# A helical minibinder against a Lebetimonas response regulator

The starting design was an 82-residue minibinder that laid its first and third helices against a mostly helical surface of its target, a response regulator transcription factor from an unclassified Lebetimonas. All structures and binding outcomes described here were computed predictions, not measurements.

Target sequence, possibly a single domain of the protein: MKINNIDILNILSDKKVLYAEDEDGIRNKVIDILEIFFERVVAVCNGKEAVEEMSFGNYDVLIFDICMPNMDGLDAVKKIRKKNKKIPVIILSAHTEQNYLWRAIELKITKFLIKPFDKNNFLKALEKVALELVDYNMNIKLKNGCIYNPAKKTVSYGNKNINLSKKESRLLEFLIQNANKVVSFDEISNYVWEYEYPSKEAVKSLVKEIRRKIGSQNIKNIYSIGYIFEI

Starting binder sequence: MDFEELKALFRILARRARRAINMPDIDEEDVDEMLDIIFEFQDAVENGDPDDDDDEAEMERLIDKLIDVMIEAKEKRRRRRQ

Predicted complex (target, then binder):
């Protein structure tokens, strides 16, 4: 069965992955695949480095080998799970001993992958991670039965799907992050346009386009100041 | 995904493909195939109808094909360096 590489790429192309593997050959093989799909791949050689790296970086996906020096991959996940209960995790293992399986279930591991693995099995693991990321960031219920999918950059009404542009998706993301708080024109401009200086009319036009796609009930205008998103 | 989204996604993938093409010991036939796919996608963009589902399906096929070729090219290269 063919894996839907386009969906994987679309979801993961702006994501960061932390990969922990002590064996050079396996590590290089996995990095080669990860670099096609992820914006940033950071690879470390053991579980202690993985936990330390989580203190310095933000990651969307973890891929850890179980058998590493100093700290095994499941112990590393356990430490990380104290602060981040939802980040998707792939565990790589030469073994499927029942002890490992029980620990993986307890830690809510996304995929347990047996070494050696082929390209297709690894891509299926990435697909499951991508789908889990969609579920976590996902299906935000807006007013009037509109459902926003941030990962696919779509809004839906029953059976109809409406695509959002990059700027539209960024605007909606920002508004939801600041739900029930007034956000100014300048705040929207800085988040959505980054390196540009859009006119107030450009900001208003973008809001109008979002209202056309999601309906007007979520976004209220605060005259002369900005907008408030009511969820 | 719509026509403009597929263009943007392909731009990301093409940049990554060009980095792969420049890796030492990459197989010349794989370089040629990656470049052929890139040119074929550019042609689909120039001659395609943004509202035609068949043109979008062809763009999707080319993206998927480029991913597969890149994976195989990197694997072949890795075996040669060992």
């Amino acid at each position: 069965m063919k894996i839907n590489n386009i969906d994987i790429l679309n979801i993961l192309s702006d994501k960061k992955v932390l990969y922990a593997e002590d064996e050079d050959g396996i590590r290089n093989k996995v990095i080669d695949i990860l670099e096609i799909f992820f914006e940033r791949v950071v690879a470390v050689c053991n579980g202690k480095e993985a936990v330390e790296e989580m203190s310095f970086g933000n990651y969307d996906v973890l891929i850890f080998d179980i058998c590493m020096p100093n700290m095994d991959g499941l112990d590393a996940v356990k430490k990380i799970r104290k602060k981040n209960k939802k980040i998707p995790v792939i565990i790589l293992s030469a073994h499927t001993e029942q002890n490992y399986l029980w620990r993986a279930i307890e830690l809510k591991i996304t995929k347990f992958l047996i070494k050696p693995f082929d390209k297709n099995n690894f891509l299926k693991a990435l697909e499951k991670v991508a789908l889990e990321l969609v579920d976590y960031n996902m299906n935000i219920k807006l007013k009037n039965g509109c459902i926003y999918n941030p990962a696919k950059k779509t809004v839906s009404y029953g059976n109809k799907n409406i695509n959002l542009s990059k700027k539209e998706s960024r605007l909606l993301e920002f508004l939801i992050q600041n739900a029930n708080k007034v956000v100014s024109f300048d705040e929207i401009s800085n988040y959505v346009w980054e390196y540009e200086y859009p006119s107030k009319e450009a900001v208003k036009s973008l809001v109008k386009e979002i209202r056309r796609k999601i309906g007007s009930q979520n976004i209220k205008n605060i005259y002369s100041i900005g907008y408030i998103f009511e969820i | 995904m719509d026509f403009e989204e597929l263009k943007a996604l392909f731009r990301i993938l093409a940049r990554r493909a060009r980095r792969a093409i420049n890796m030492p010991d990459i197989d010349e036939e794989d370089v040629d195939e990656m470049l052929d796919i890139i040119f074929e996608f550019q042609d689909a963009v120039e001659n395609g109808d943004p509202d035609d589902d068949d043109d979008e399906a062809e763009m999707e096929r080319l993206i998927d094909k480029l991913i597969d070729v890149m994976i195989e090219a990197k694997e072949k290269r890795r075996r040669r360096r060992q």

From binder helix 1, Leu9 and Leu13 rested on target Leu9, while Arg16 reached the target's backbone around Ile36. Helix 3 ran from target Ile6, past Ile36 and Phe37, to the acidic Asp32 and Glu35. Each candidate was built on and compared with the current lead, initially this design.

## Helix 1 and its partners on helix 3

Candidate 1 had leucine in place of Arg16 and aspartate in place of Glu72. Arg16 had hydrogen-bonded to the backbone of target Ser13, Ile36 and Phe37, leaned on Ile36 and formed a salt bridge with Glu39; Glu72 had only grazed target Lys119. The modelled interaction became far weaker, and no reliable bound arrangement emerged. Leucine's side chain cannot donate hydrogen bonds, which made the loss of arginine the likelier cause.

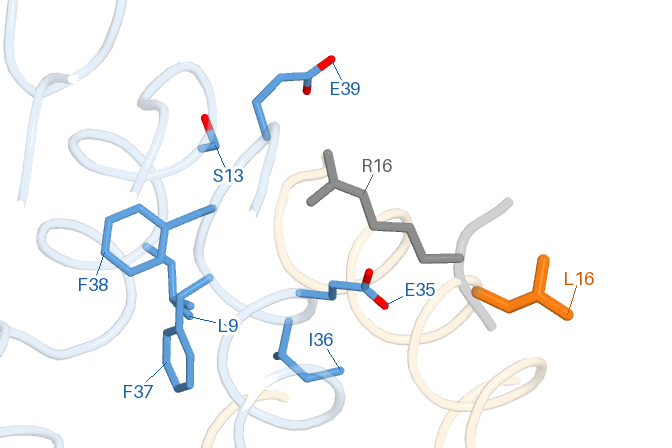
Leucine in place of binder Arg16 near target Ser13, Ile36, Phe37 and Glu39, with the old side chain gray, the new one orange and target residues blue. Here and below, any dashes link polar atoms that lie close in one sampled model; the description keeps to bonds found in a majority of the models.

Candidate 2 put isoleucine in place of Leu9, which had touched target Leu9 and Asn10, and leucine in place of Glu60, which had lain against target Ile6. The modelled interface deteriorated sharply, leaving the binder's placement uncertain. Isoleucine branches near the backbone and may have fitted poorly, but either mutation could have been responsible.

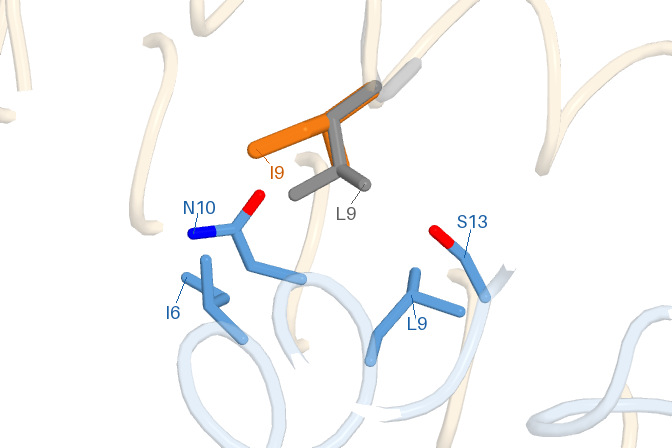
Isoleucine in place of binder Leu9, near target Leu9 and Asn10.

Candidate 3 carried alanine in place of Leu13 and arginine in place of Lys74. The leucine had covered target Leu9; the lysine had touched target Asp32, hydrogen-bonded to its backbone and paired with Glu35. A weaker modelled interaction resulted. Arg74 met target Ile36 and formed salt bridges with both acids, and binder Arg19 gained a bond to the backbone of target Glu35. However, Ala13 scarcely reached target Leu9 and the Asp32 backbone bond disappeared, losses that perhaps outweighed the gains.

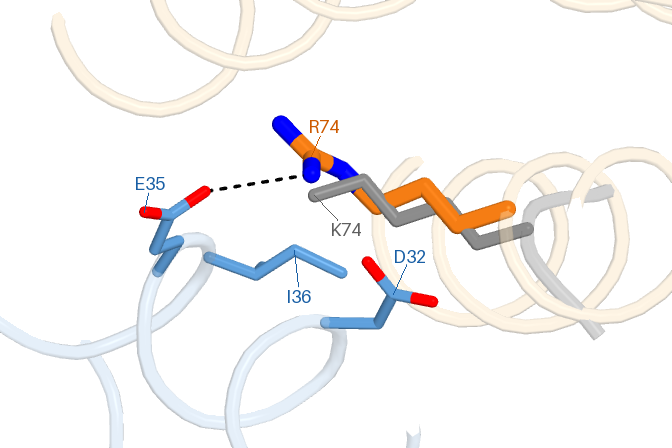
Arginine in place of binder Lys74, beside target Asp32, Glu35 and Ile36.

In candidate 4, tyrosine stood in place of Glu60 and serine in place of Met70, residues that had rested on target Ile6 and Ile36, respectively. The modelled interface deteriorated severely, with no dependable docking. Small, polar serine may have left target Ile36 uncovered, or the tyrosine ring may have been hard to accommodate.

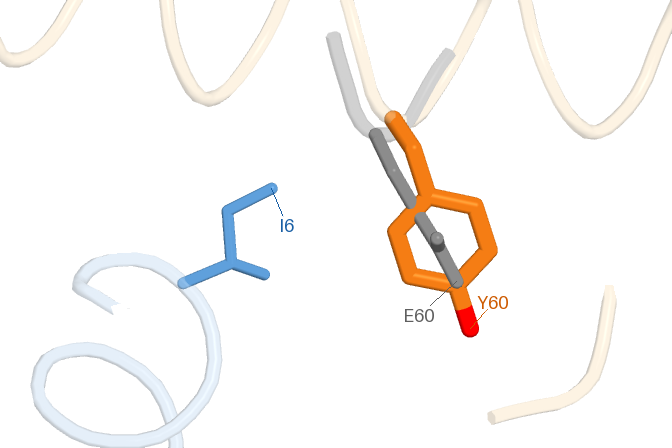
Tyrosine in place of binder Glu60, near target Ile6.

## Along helix 3 and the preceding loop

Candidate 5 had isoleucine in place of Glu56, which had no steady target contact, and glutamate in place of Asp64, which had paired with target Lys2 and hydrogen-bonded to Asn5. The modelled interaction grew stronger, and this became the current lead. Glu64 gave up the salt bridge but bonded to both backbone and side chain of target Asn5 and lay against Ile6. Its extra methylene plausibly supplied the reach, although Ile56, still without a steady partner, may have contributed indirectly.

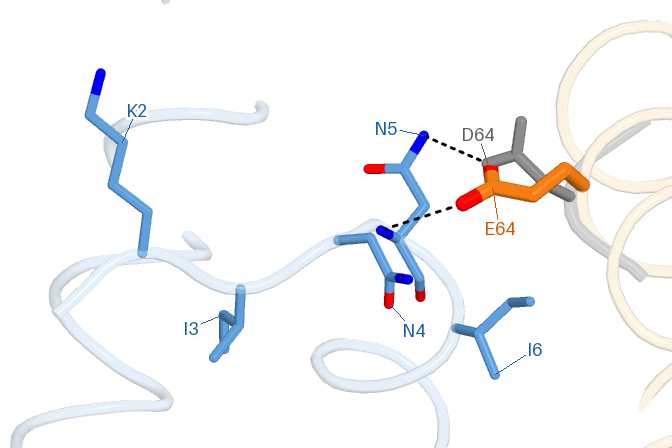
Glutamate in place of binder Asp64, near target Lys2, Asn5 and Ile6.

Candidate 6 placed alanine at Glu60, the neighbour of target Ile6, and methionine in place of Ile71, which had contacted target Ile36 and Lys119. The modelled interface deteriorated. Met71 kept those partners and added target Leu123, whereas Ala60 hardly reached Ile6, suggesting that the cost lay in shortening residue 60.

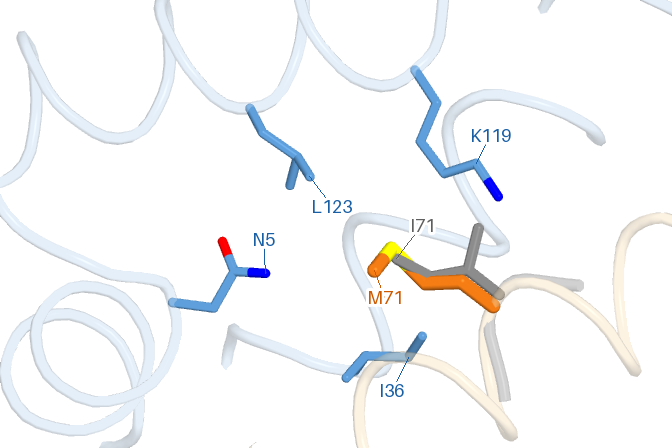
Methionine in place of binder Ile71, near target Ile36, Lys119 and Leu123.

Candidate 7 had alanine in place of the loop residue Gly48 and glutamate in place of Asp54 on helix 3. Neither original had steadily touched the target. The modelled interaction weakened. The replacements made no steady contact either, so the interface offered no explanation.

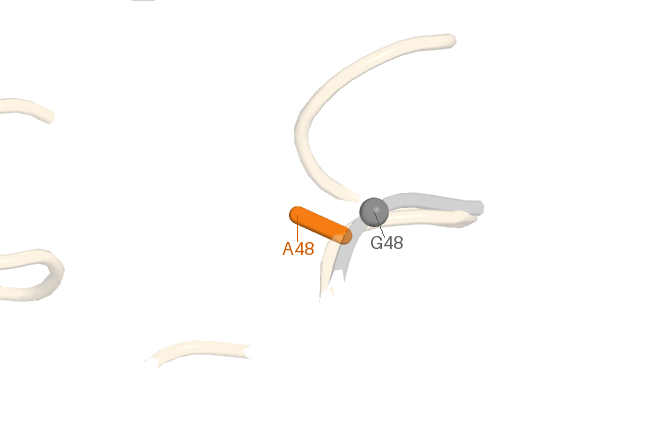
Alanine in place of binder Gly48, with no target residue close enough to draw.

Candidate 8 combined leucine in place of Glu60, beside target Ile6, with isoleucine in place of Arg78, which had lain along target Asn28 and Lys29 and paired with Asp32. The modelled interaction was much weaker. Leu60 still met target Ile6, and Ile78 touched target Lys29 and Asp32 without a salt bridge. Binder Lys74 also lost its bridge to target Glu35. Poorer charge pairing may have mattered, even though binder Arg77 took up target Asp32 and binder Ile71 gained nonpolar contacts.

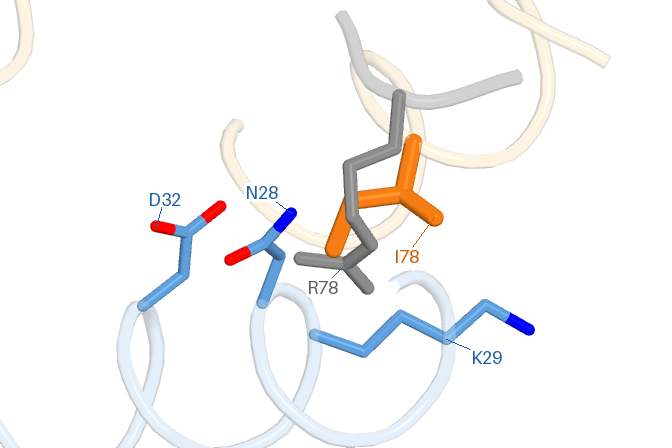
Isoleucine in place of binder Arg78, near target Asn28, Lys29 and Asp32.

Candidate 9 had histidine in place of Glu64, the partner of target Asn5 and Ile6, and leucine in place of Met70, which had covered target Ile36. Here the modelled interface deteriorated. Leu70 preserved its contact, while His64 rested on target Asn4 and Ile6 without bonding to Asn5. The rigid ring probably could not reproduce glutamate's fit.

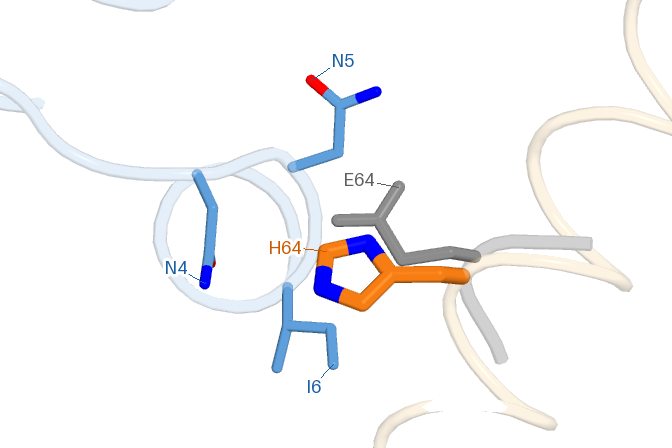
Histidine in place of binder Glu64, near target Asn4, Asn5 and Ile6.

## The nonpolar centre and the amino terminus

Candidate 10 put valine in place of Ile67, then touching target Asn5 and Phe37, and tyrosine in place of Ile71, against target Ile36 and Lys119. The modelled interaction weakened greatly. Val67 met target Leu9 and Phe37, Tyr71 added target Ile33 and Phe37, and new contacts appeared elsewhere. Yet binder Leu13 left target Leu9, Arg16 lost a backbone bond to target Phe38, and Lys74 lost target Glu35. Reshaping the centre seemed to have displaced its neighbours.

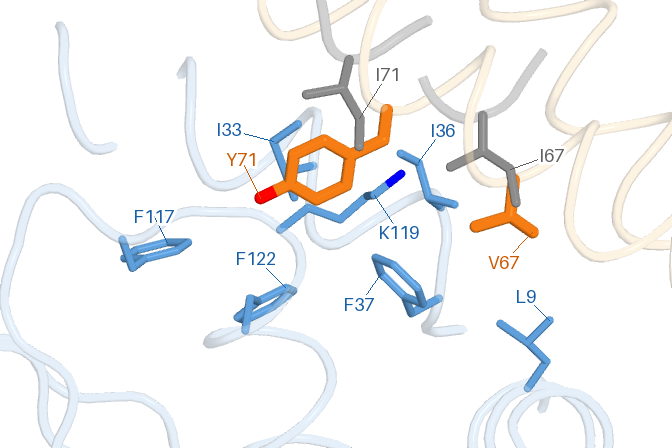
Tyrosine in place of binder Ile71 and valine in place of Ile67, near target Leu9, Ile33, Ile36, Phe37 and Lys119.

Candidate 11 had glycine in place of Met1, which had leaned on target Asn10, and glutamine in place of Glu28, a helix 2 residue without steady target contact. A large deterioration of the modelled interface followed. Neither replacement held on to the target, though binder Glu64 gained packing against target Asn5. Removing methionine's side chain may have contributed, but the contacts did not readily explain so large an effect.

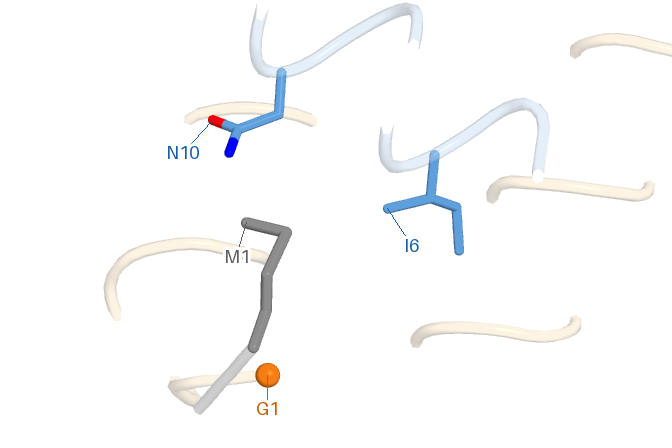
Glycine in place of binder Met1, near target Ile6 and Asn10.

Candidate 12 carried histidine in place of Glu60, against target Ile6, and valine in place of Ile67, against target Asn5 and Phae37. The modelled interaction became far weaker. Both replacements kept their partners, and binder Glu64 and Asp68 even gained hydrogen bonds, so the contacts left the result unexplained.

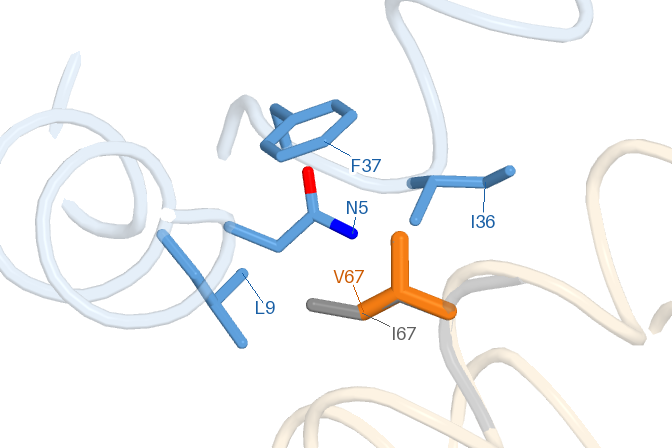
Valine in place of binder Ile67 near target Asn5 and Phe37, with the old binder laid onto the new pose.

Candidate 13 had isoleucine in place of Arg16 and valine in place of Glu64. The arginine had bonded to the backbone of target Ser13, Ile36, Phe37 and Phe38 and paired with Glu39; the glutamate had engaged target Asn5 and Ile6. The modelled interface deteriorated drastically, and the binder could not be placed with confidence. Neither nonpolar side chain could replace the hydrogen bonds, a likely reason.

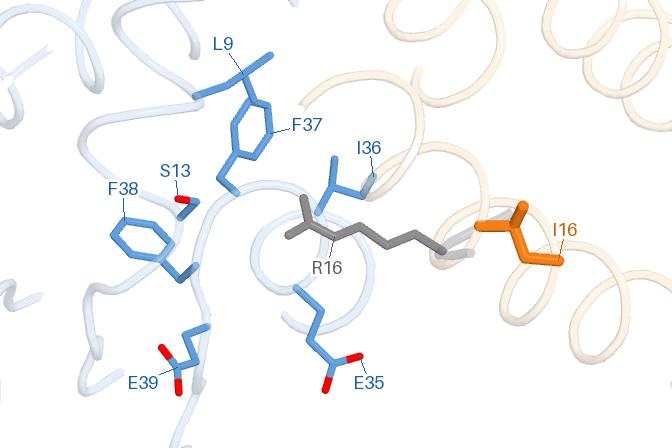
Isoleucine in place of binder Arg16, near target Ser13 and Ile36 through Glu39.

Candidate 14 put histidine in place of Arg19, which lacked a steady target partner, and proline in place of Ile67, the neighbour of target Asn5 and Phe37. The modelled interaction weakened sharply, with no convincing bound arrangement. Proline lacks the backbone hydrogen that a helix needs and probably distorted helix 3.

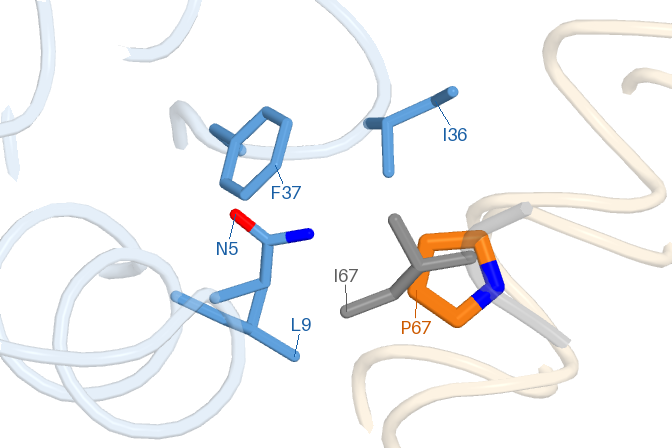
Proline in place of binder Ile67 near target Asn5 and Phe37, with the variant laid onto the earlier design's pose.

## The interface margins and helix 2

Candidate 15 had arginine in place of Ala8 on helix 1 and alanine in place of Val31 on helix 2. Neither original had made steady target contact. The modelled interface improved, making this the current lead. Arg8 hydrogen-bonded to target Asn10, while Ala31 remained without a partner. The long polar side chain may have helped by extending the interface, but the two mutations were not tested apart.

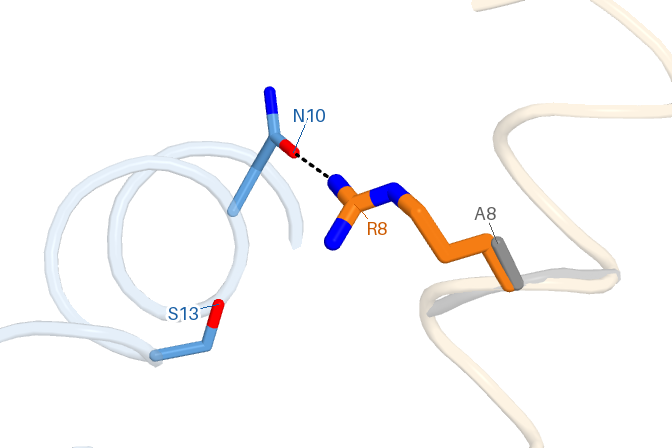
Arginine in place of binder Ala8 near target Asn10 and Ser13, with the old binder laid onto the new pose.

Candidate 16 used alanine in place of Glu60 and valine in place of Ile63, both of which had rested on target Ile6. The modelled interaction got weaker. Val63 kept that contact and binder Met1 joined it, but Ala60 only brushed it. Smaller side chains presumably covered target Ile6 less well.

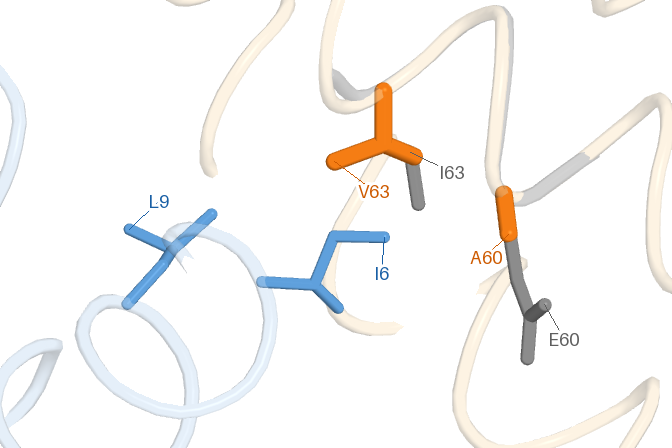
Valine in place of binder Ile63 and alanine in place of Glu60, near target Ile6 and Leu9.

Candidate 17 had aspartate in place of Glu29, which had no steady target contact, and methionine in place of Ile71, against target Ile36 and Lys119. The modelled interface was essentially unchanged, and the current lead stayed. Met71 added target Leu123, while binder Arg16 lost its salt bridge to target Glu39. Methionine thus appeared tolerated, pointing to Ala60 as the liability in candidate 6.

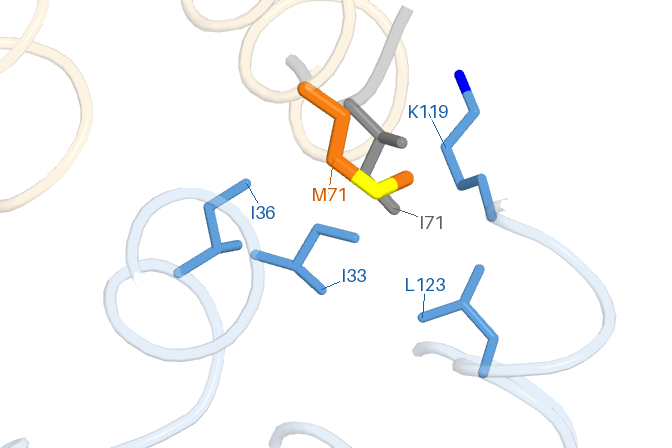
Methionine in place of binder Ile71, near target Ile33, Ile36, Lys119 and Leu123.

Candidate 18 paired alanine in place of Val45, also without steady target contact, with methionine in place of Ile71, again beside target Ile36 and Lys119. The modelled interaction held about level, and neither mutation was kept. Met71 again reached target Leu123, and binder Arg8 lost its bond to target Asn10, suggesting that this bond was dispensable or its loss offset.

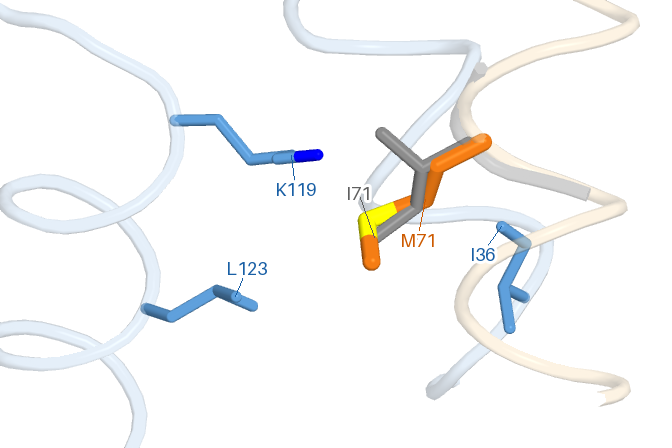
Methionine in place of binder Ile71, beside target Ile36, Lys119 and Leu123.

## The whole interface

The best design was candidate 15, carrying arginine in place of Ala8, alanine in place of Val31, isoleucine in place of Glu56 and glutamate in place of Asp64.

Final binder sequence: MDFEELKRLFRILARRARRAINMPDIDEEDADEMLDIIFEFQDAVENGDPDDDDDIAEMERLIEKLIDVMIEAKEKRRRRRQ

Its modelled interaction was far stronger than the starting design's, and its interface was confidently predicted. Binder Ile12 rested on target Ser13, and binder Glu72 paired with target Lys119. Glu64 still lay against target Ile6 but no longer showed its bonds to Asn5.

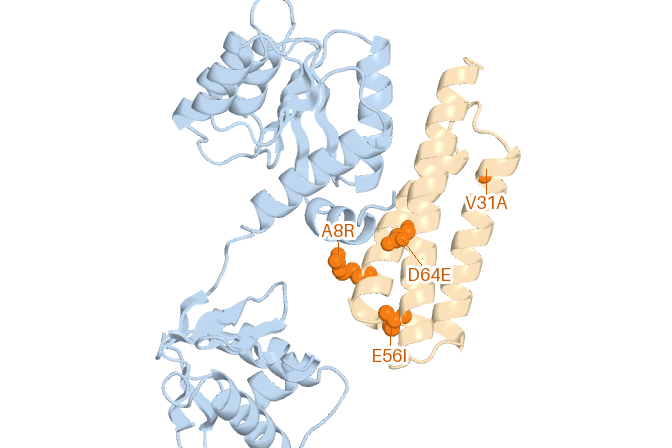
The final complex, with the target pale blue, the binder pale orange and side chains that differ from the start as orange spheres.

Because mutations came in pairs, preferences at single positions remained inferences. The predictions favored a nonpolar centre: binder Leu9 and Leu13 over target Leu9, Ile63 on target Ile6, Ile67 against target Phe37, and Met70 with isoleucine or methionine at 71 over target Ile36. Around it they favored long polar side chains: Arg16 for the target's backbone, Glu60 and Glu64 beside target Ile6, Lys74 and Arg78 facing target Asp32 and Glu35, and possibly Arg8 alongside Met1 at target Asn10.

They disfavored candidates with nonpolar residues at binder positions 16 or 78, valine or proline at 67, tyrosine at 71, very small side chains at 1, 13 or 70, or any tested replacement of Glu60. Added contacts alone did not ensure a stronger modelled interaction, particularly when established ones were lost.